# Editing a minibinder against dephospho-CoA kinase

The target is dephospho-CoA kinase from Bacillota: MIAGLTGGIASGKSTVSRMFVALGARLVDADQVAREVVEPGTEGLEELTAAFGKDILQADGQLDRKKLGARVFGRSDQLAKLNAIVHPRVRARMAELTGEILEGDPRAVVLWDVPLLIEGGLVEQVDVCILVWVPEKVQLRRLMSRNGLSAEEAMARIRSQMPLDEKRRYADYVIDNSGDLAWTRQQVERVWQALCDRRTGA

The starting design is an 82-residue minibinder: SALEFFLEDPEQAYAYAELRRFFDPGLEDDAPGPSTPAEDRRIYRAAIAAFERALRENDLSPFQREIVRGFIETLRRYLAEA

Modelled complex:
Amino acid sequence: MIAGLTGGIASGKSTVSRMFVALGARLVDADQVAREVVEPGTEGLEELTAAFGKDILQADGQLDRKKLGARVFGRSDQLAKLNAIVHPRVRARMAELTGEILEGDPRAVVLWDVPLLIEGGLVEQVDVCILVWVPEKVQLRRLMSRNGLSAEEAMARIRSQMPLDEKRRYADYVIDNSGDLAWTRQQVERVWQALCDRRTGA
Amino acid sequence: SALEFFLEDPEQAYAYAELRRFFDPGLEDDAPGPSTPAEDRRIYRAAIAAFERALRENDLSPFQREIVRGFIETLRRYLAEA
């Protein structure tokens, strides 16, 4: 089965992801895949270079992410062009990795760790959706105290995503990560048991 | 500023959030441990003060002022709850 794991900025999704992996989940990390599909020697990087020019490359042939970001930031047509190259390749690679896992173990719980699972439209491809949730005030506190963001920067980033409370409508399971690790782990363990039962039909 | 960017193209906000993760993957991670109520109140007061300063010192449009006042109202509610 495929379980989608999502959250919001500063919700602590990576902590929850590690807990599921420790229980036996097989991880497919969307951020890692997104980096992989544009590494040197990939068709993804060749297409990006053709679309944006060779000067988006560093001297070692790796993508200069800052330079590409500057080309697309604030320009909806250029962002759409970037996403048209990257999104299909990420989707295809995630499906390939998932297929390999399930071929080796048809009973695996494959965890799709996808920060923007709902906003990116991948939520329709998972069997269950798990939301790592915290109150907006906790997101703000974490961004300002941990990441050193100004209040302006923190609120802009929080409000540029679908609100976590709105994301609850898409979630089959919600994990409240606003407390201590023991409380989070207890919820993860309950959700894991439910996934195992659903997998067996029990 | 990040606020000005958000206000200029809000209809693409989700696409820009995804783009930021692609270019700046370090911001999603790690929650600190639990905080105290006093620490929370300090953070929310600091945020309110920053936005109140923005209303006084920045040349904001009427639309931007309305959004910033909404942020302050939200933060005052958080402060009262802490």

All structures and binding outcomes here are computed predictions, not experimental measurements.

The site has two main parts. The binder's helix 2 lies among hydrophobic target residues such as Phe73, Leu79 and Leu116, with polar Asp31, His87 and Ser160 alongside. Binder helices 3 and 4 cover the target stretch from Glu136 to Arg159, where Leu140, Met144 and Met155 sit among charged side chains. Helix 1 reaches both parts, and a loop joins helices 2 and 3.

Every edit is to the binder. Each design is built on and compared with the parent sequence, meaning the best design so far.

## Tyr14Phe and Ile43Phe

Following Tyr14Phe and Ile43Phe, the complex shows impaired predicted binding, so the parent sequence stays. Binder Tyr14, in helix 2, contacts target Glu119, Ser160, Gln161 and Met162, while binder Ile43, in helix 3, rests against target Arg141 and Met144. One edit removes a hydroxyl and the other adds bulk, but the edited binder cannot be placed reliably, and neither edit can be singled out.

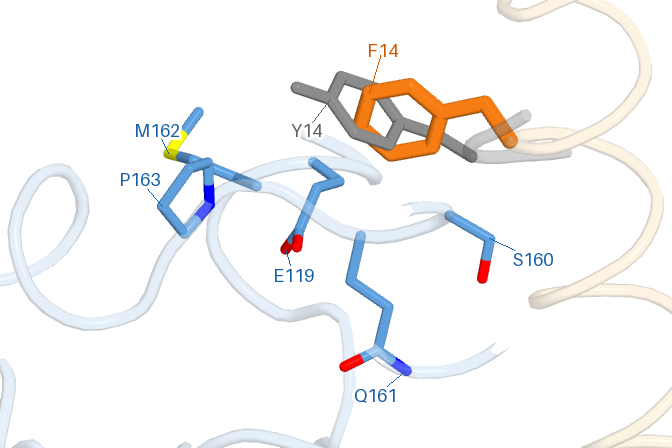
Tyr14Phe, with the old side chain gray, the new one orange, and target residues including Glu119, Ser160 and Met162 blue. These views use one predicted model apiece and draw its polar contacts as dashes; the text goes by what most predictions agree on, which may be fewer bonds.

## Leu3Phe and Phe23Met

Leu3Phe and Phe23Met are predicted to leave the binder holding the target more tightly, and both enter the parent sequence. Position 3, in helix 1, touches target Glu152 before and after. In helix 2, Phe23 meets target Arg65, Leu68, Gly69, Val72 and Leu82, whereas methionine keeps only Gly69. Binder Phe6 also gains target Met155 and Ala156. A flexible methionine may let the binder settle differently, though the credit belongs to the pair.

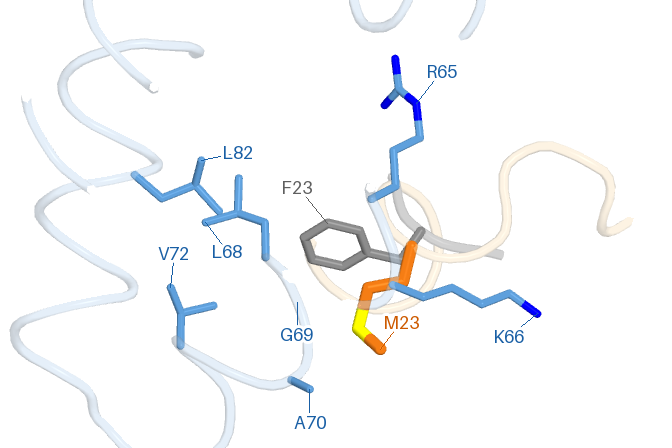
Phe23Met beside target Arg65, Leu68, Gly69, Val72 and Leu82.

## Leu27Gln and Leu75Glu

From what the model says, Leu27Gln with Leu75Glu likely diminishes binding greatly, and both are dropped. In the parent sequence, loop residue Leu27 lies against target Arg157, and Leu75 in helix 4 against target Leu140. No dependable arrangement emerges for the new complex. Polar groups are costly to withdraw from water, which could matter at either position.

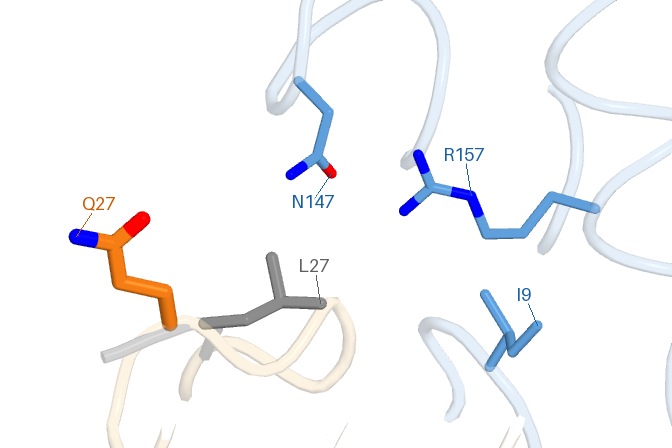
Leu27Gln near target Ile9, Asn147 and Arg157.

## Phe5Gln and Leu75Phe

Carrying Phe5Gln and Leu75Phe, the binder is predicted to be weaker than the parent sequence, which stays. At position 5 in helix 1, glutamine keeps target Phe73 but loses Ala156. Binder Phe75 reaches target Met155 as well as Leu140, while binder Tyr44 loses its contact with that leucine. The larger ring may crowd this patch, but its effect is not isolated.

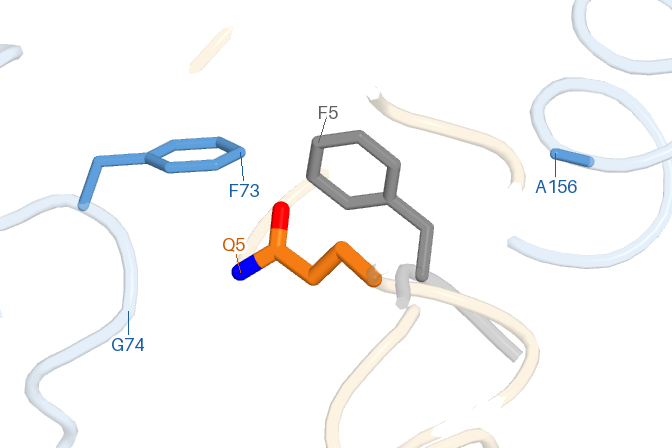
Phe5Gln with target Phe73, Gly74 and Ala156.

## Tyr78Leu

Think of Tyr78Leu as a large downgrade to predicted binding; it is not kept. Binder Tyr78, in helix 4, lies along target Glu136 and Lys137 and hydrogen-bonds to the glutamate. Leucine has neither the ring nor the hydroxyl, a plausible cause, although the edited complex is too uncertain to inspect.

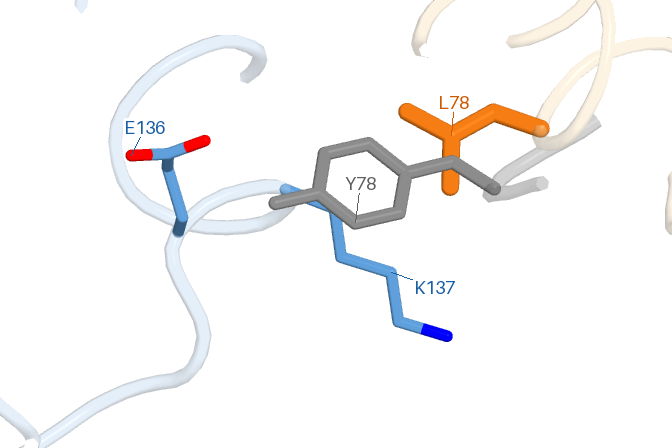
Tyr78Leu beside target Glu136 and Lys137.

## Phe22Tyr and Phe71Arg

Following Phe22Tyr and Phe71Arg, modelled binding is severely impaired, and the parent sequence stands. Binder Phe22, in helix 2, contacts target Leu63 and Leu68; binder Phe71, in helix 4, contacts target Met155 and Arg159. A hydroxyl among leucines could be unfavorable, as could a positive charge beside arginine. Without a trustworthy placement, both remain conjectures.

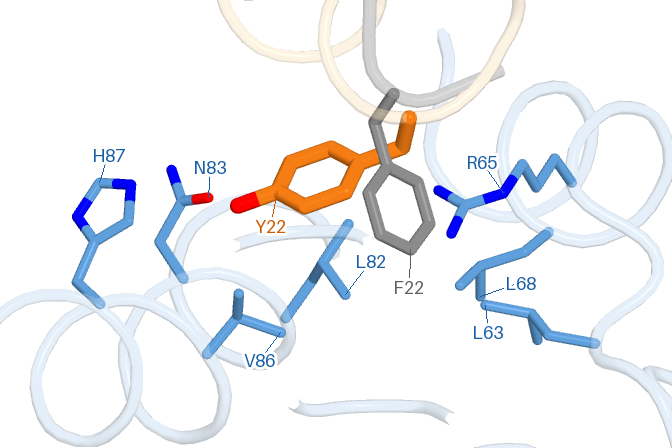
Phe22Tyr among target Leu63, Arg65, Leu68 and His87.

## Pro32Gly

Pro32Gly probably leaves the binder gripping more tightly, according to the prediction, and joins the parent sequence. The loop proline only grazes target Arg146, whereas glycine makes a backbone hydrogen bond to it. Proline restricts backbone angles, so glycine's freedom may let the loop turn toward the arginine. Farther away, binder Leu75 now meets target Met155.

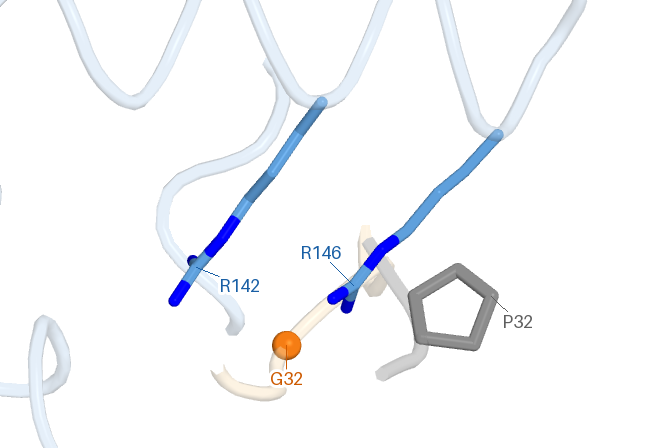
Pro32Gly near target Arg142 and Arg146, with the old binder overlaid on the new pose.

## Leu75Val

From what the model says, Leu75Val likely enhances binding, and it is carried forward. Leucine here touches target Met155, while valine touches target Leu140, and binder Tyr44 gains a contact with target Arg141. A compact hydrophobic side chain may help helices 3 and 4 seat together. That fits the poorer designs containing glutamate or phenylalanine here, though each had another edit.

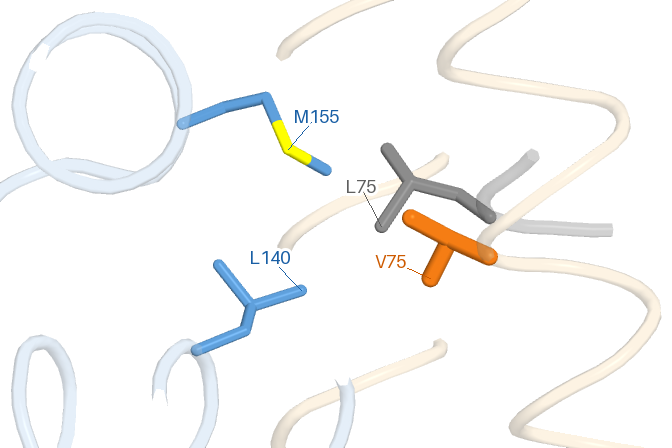
Leu75Val with target Leu140 and Met155.

## Ile43Val

Carrying Ile43Val, the binder is expected to bind much like the parent sequence, which keeps isoleucine. Valine retains target Arg141 and Met144 but no longer reaches Ser145. Both side chains are branched and hydrophobic, and the extra carbon appears to contribute little.

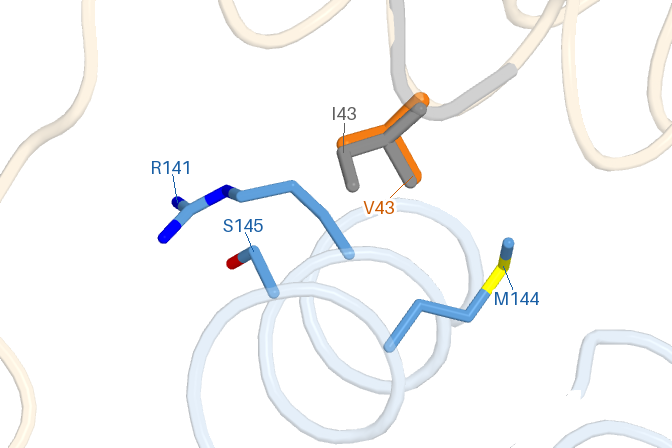
Ile43Val beside target Arg141, Met144 and Ser145.

## Ala47Leu

Think of Ala47Leu as a steep downgrade to computed binding, so alanine stays. This helix 3 alanine sits against target Met144, and leucine extends to Leu140 and Ala151 too. However, binder Tyr44 and Val75 both lose target Leu140, and binder Ile43 loses target Ser145. Leucine seems to act as a wedge, gaining contacts at its neighbors' expense.

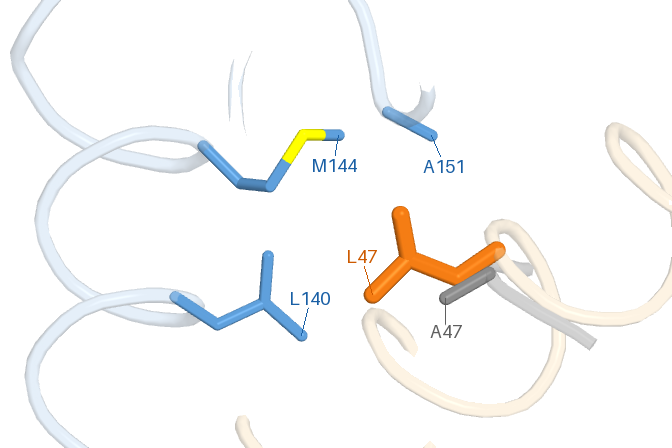
Ala47Leu among target Leu140, Met144 and Ala151.

## Tyr16Asp and Ile43Gly

Following Tyr16Asp and Ile43Gly, the complex shows much poorer predicted binding, and neither is kept. Binder Tyr16, in helix 2, covers target Phe73, Gly74 and Leu79 and hydrogen-bonds to the backbone of Gly74 and Arg75. Aspartate retains only the Phe73 contact and the Gly74 bond. Binder Gly43 merely brushes target Met144, giving up Arg141 and Ser145. Both edits remove nonpolar surface, so either could be responsible.

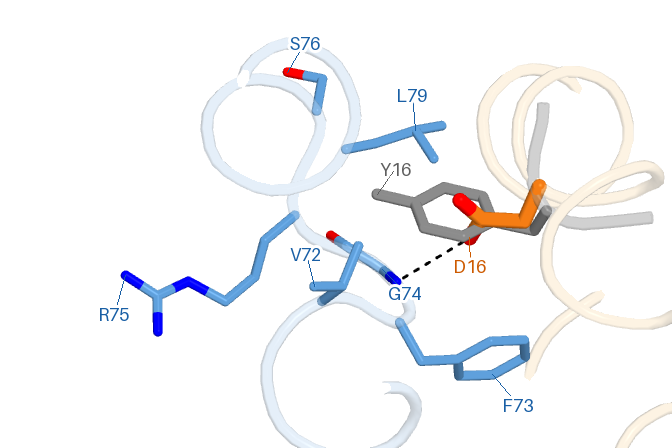
Tyr16Asp near target Phe73, Gly74, Arg75 and Leu79.

## Phe6Trp and Arg20Trp

Phe6Trp and Arg20Trp are predicted to leave binding about as tight, and the parent sequence is retained. Either ring at position 6 in helix 1 contacts target Ala156 and Arg159. In helix 2, Arg20 holds a positive charge near target Arg157, while tryptophan lies against Arg157 and Ser160. Any relief from repulsion may be offset elsewhere: binder Ala31 loses its backbone hydrogen bond to target Arg146.

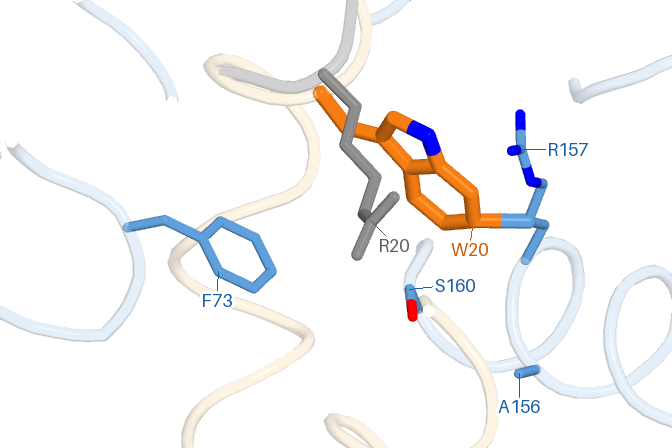
Arg20Trp with target Phe73, Ala156, Arg157 and Ser160.

## Arg20Phe and Pro34Val

From what the model says, Arg20Phe with Pro34Val likely has little effect on binding, and neither is adopted. Binder Phe20 replaces the like-charge pairing with contacts to target Phe73 and Arg157. In the loop, Pro34 skims target Arg146, whereas valine meets target Gly179. Binder Ala31 again loses its hydrogen bond, while binder Gly33 gains one to target Arg142. These exchanges may roughly cancel.

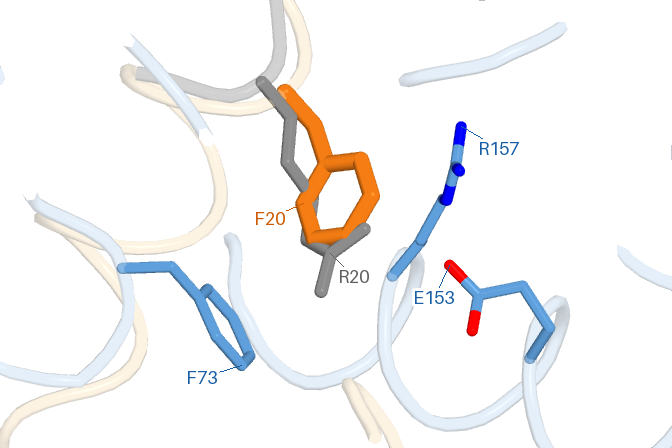
Arg20Phe near target Phe73, Glu153 and Arg157.

## Phe51Val

Carrying Phe51Val, the binder is predicted to be far weaker than the parent sequence, so phenylalanine remains. The helix 3 ring spans target Ala151, Glu152 and Met155, and valine loses Glu152. Distant contacts shift too, with binder Ala13 leaving target Ser160 and binder Tyr44 leaving target Arg141. The broad ring may help set how the whole binder sits.

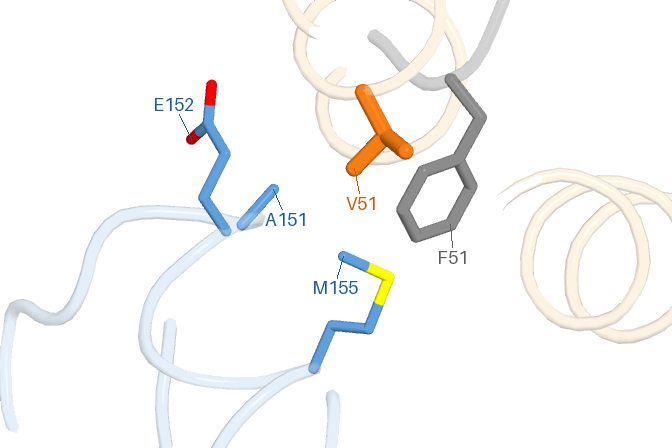
Phe51Val beside target Ala151, Glu152 and Met155.

## Tyr78Asn

Think of Tyr78Asn as a downgrade to modelled binding; tyrosine stays. Asparagine still touches target Lys137 but loses both the contact and the hydrogen bond with Glu136. Since nonpolar leucine and short, polar asparagine both fall behind, this position probably benefits from a ring that carries a hydrogen-bond donor far enough out.

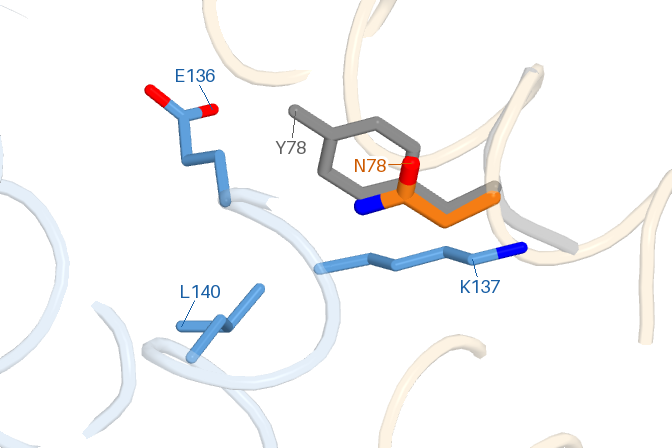
Tyr78Asn with target Glu136, Lys137 and Leu140.

## Tyr16Phe

Following Tyr16Phe, predicted binding is essentially unchanged, and the parent sequence keeps tyrosine. Phenylalanine gives up the hydrogen bonds to the target backbone at Gly74 and Arg75, yet lies against both residues and still covers Phe73 and Leu79. Here the ring appears to matter more than the hydroxyl, whose bonds may only repay the cost of leaving water.

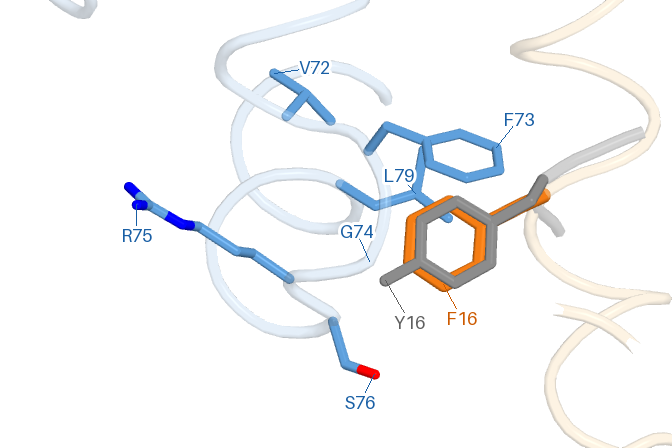
Tyr16Phe beside target Phe73, Gly74, Arg75 and Leu79.

## Phe5Ser

Phe5Ser is expected to leave the binder holding on about as tightly, and is not carried forward. Serine keeps target Phe73 and loses Gly74, so this ring seems dispensable. That casts suspicion on Leu75Phe in the earlier pairing with Phe5Gln, although both the substitution and the parent sequence differ.

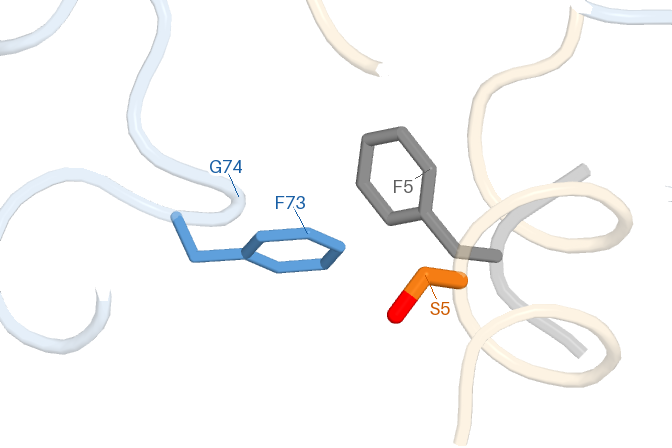
Phe5Ser near target Phe73 and Gly74.

## Arg21Lys

From what the model says, Arg21Lys likely makes little difference to binding, and arginine is retained. In helix 2, Arg21 forms a salt bridge with target Asp31 and touches Pro115 and Leu116. Lysine loses the latter contacts but preserves the bridge, suggesting that either positive side chain can serve.

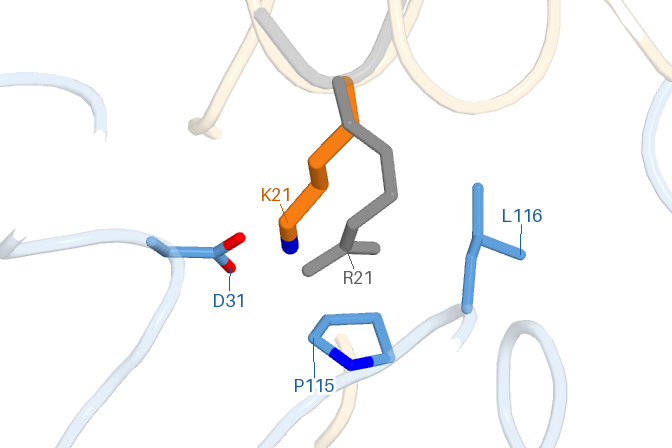
Arg21Lys with target Asp31, Pro115 and Leu116.

## The best design and what the target wants

The best design combines Leu3Phe, Phe23Met, Pro32Gly and Leu75Val: SAFEFFLEDPEQAYAYAELRRFMDPGLEDDAGGPSTPAEDRRIYRAAIAAFERALRENDLSPFQREIVRGFIETVRRYLAEA

Its predicted binding is far better than the starting design's, and its interface is modelled with confidence.

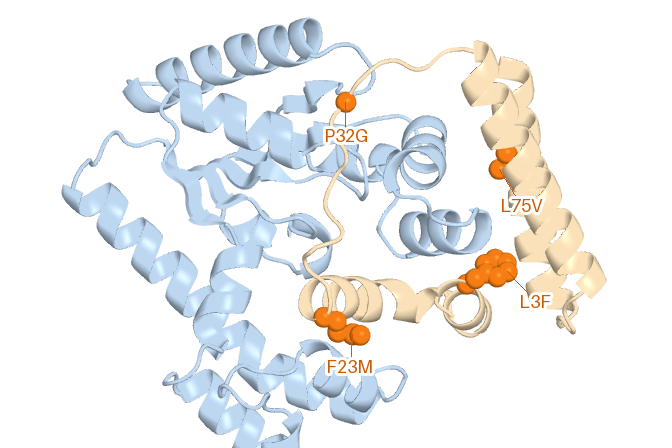
The whole final complex, with the target pale blue, the binder pale orange and side chains that differ from the start as orange spheres.

The predictions favor side chains closely sized to the target surface around Leu140, Met144 and Met155. On the binder, that means a broad ring at 51, a small residue at 47, compact valine at 75, and isoleucine or valine at 43. They also favor tyrosine at 78, reaching target Glu136, and glycine at 32, where the loop backbone meets target Arg146.

In binder helix 2, either tested ring suits position 16 and either positive residue suits 21. Met23 and Phe3 are supported only as a pair, and paired edits likewise argue tentatively for keeping Tyr14, Phe22, Leu27 and Phe71. Binder Asp29, Asp30, Asp40 and Glu81 form modelled salt bridges with target Lys13, Arg146, Arg141 and Lys137 respectively, though no edit tests them. Binder positions 5, 6, 20 and 34 appear more tolerant.

The predictions most clearly disfavor enlarging Ala47, shrinking Phe51 or shortening Tyr78. A side chain that touches more of the target is not necessarily an improvement, because its neighbors must still fit.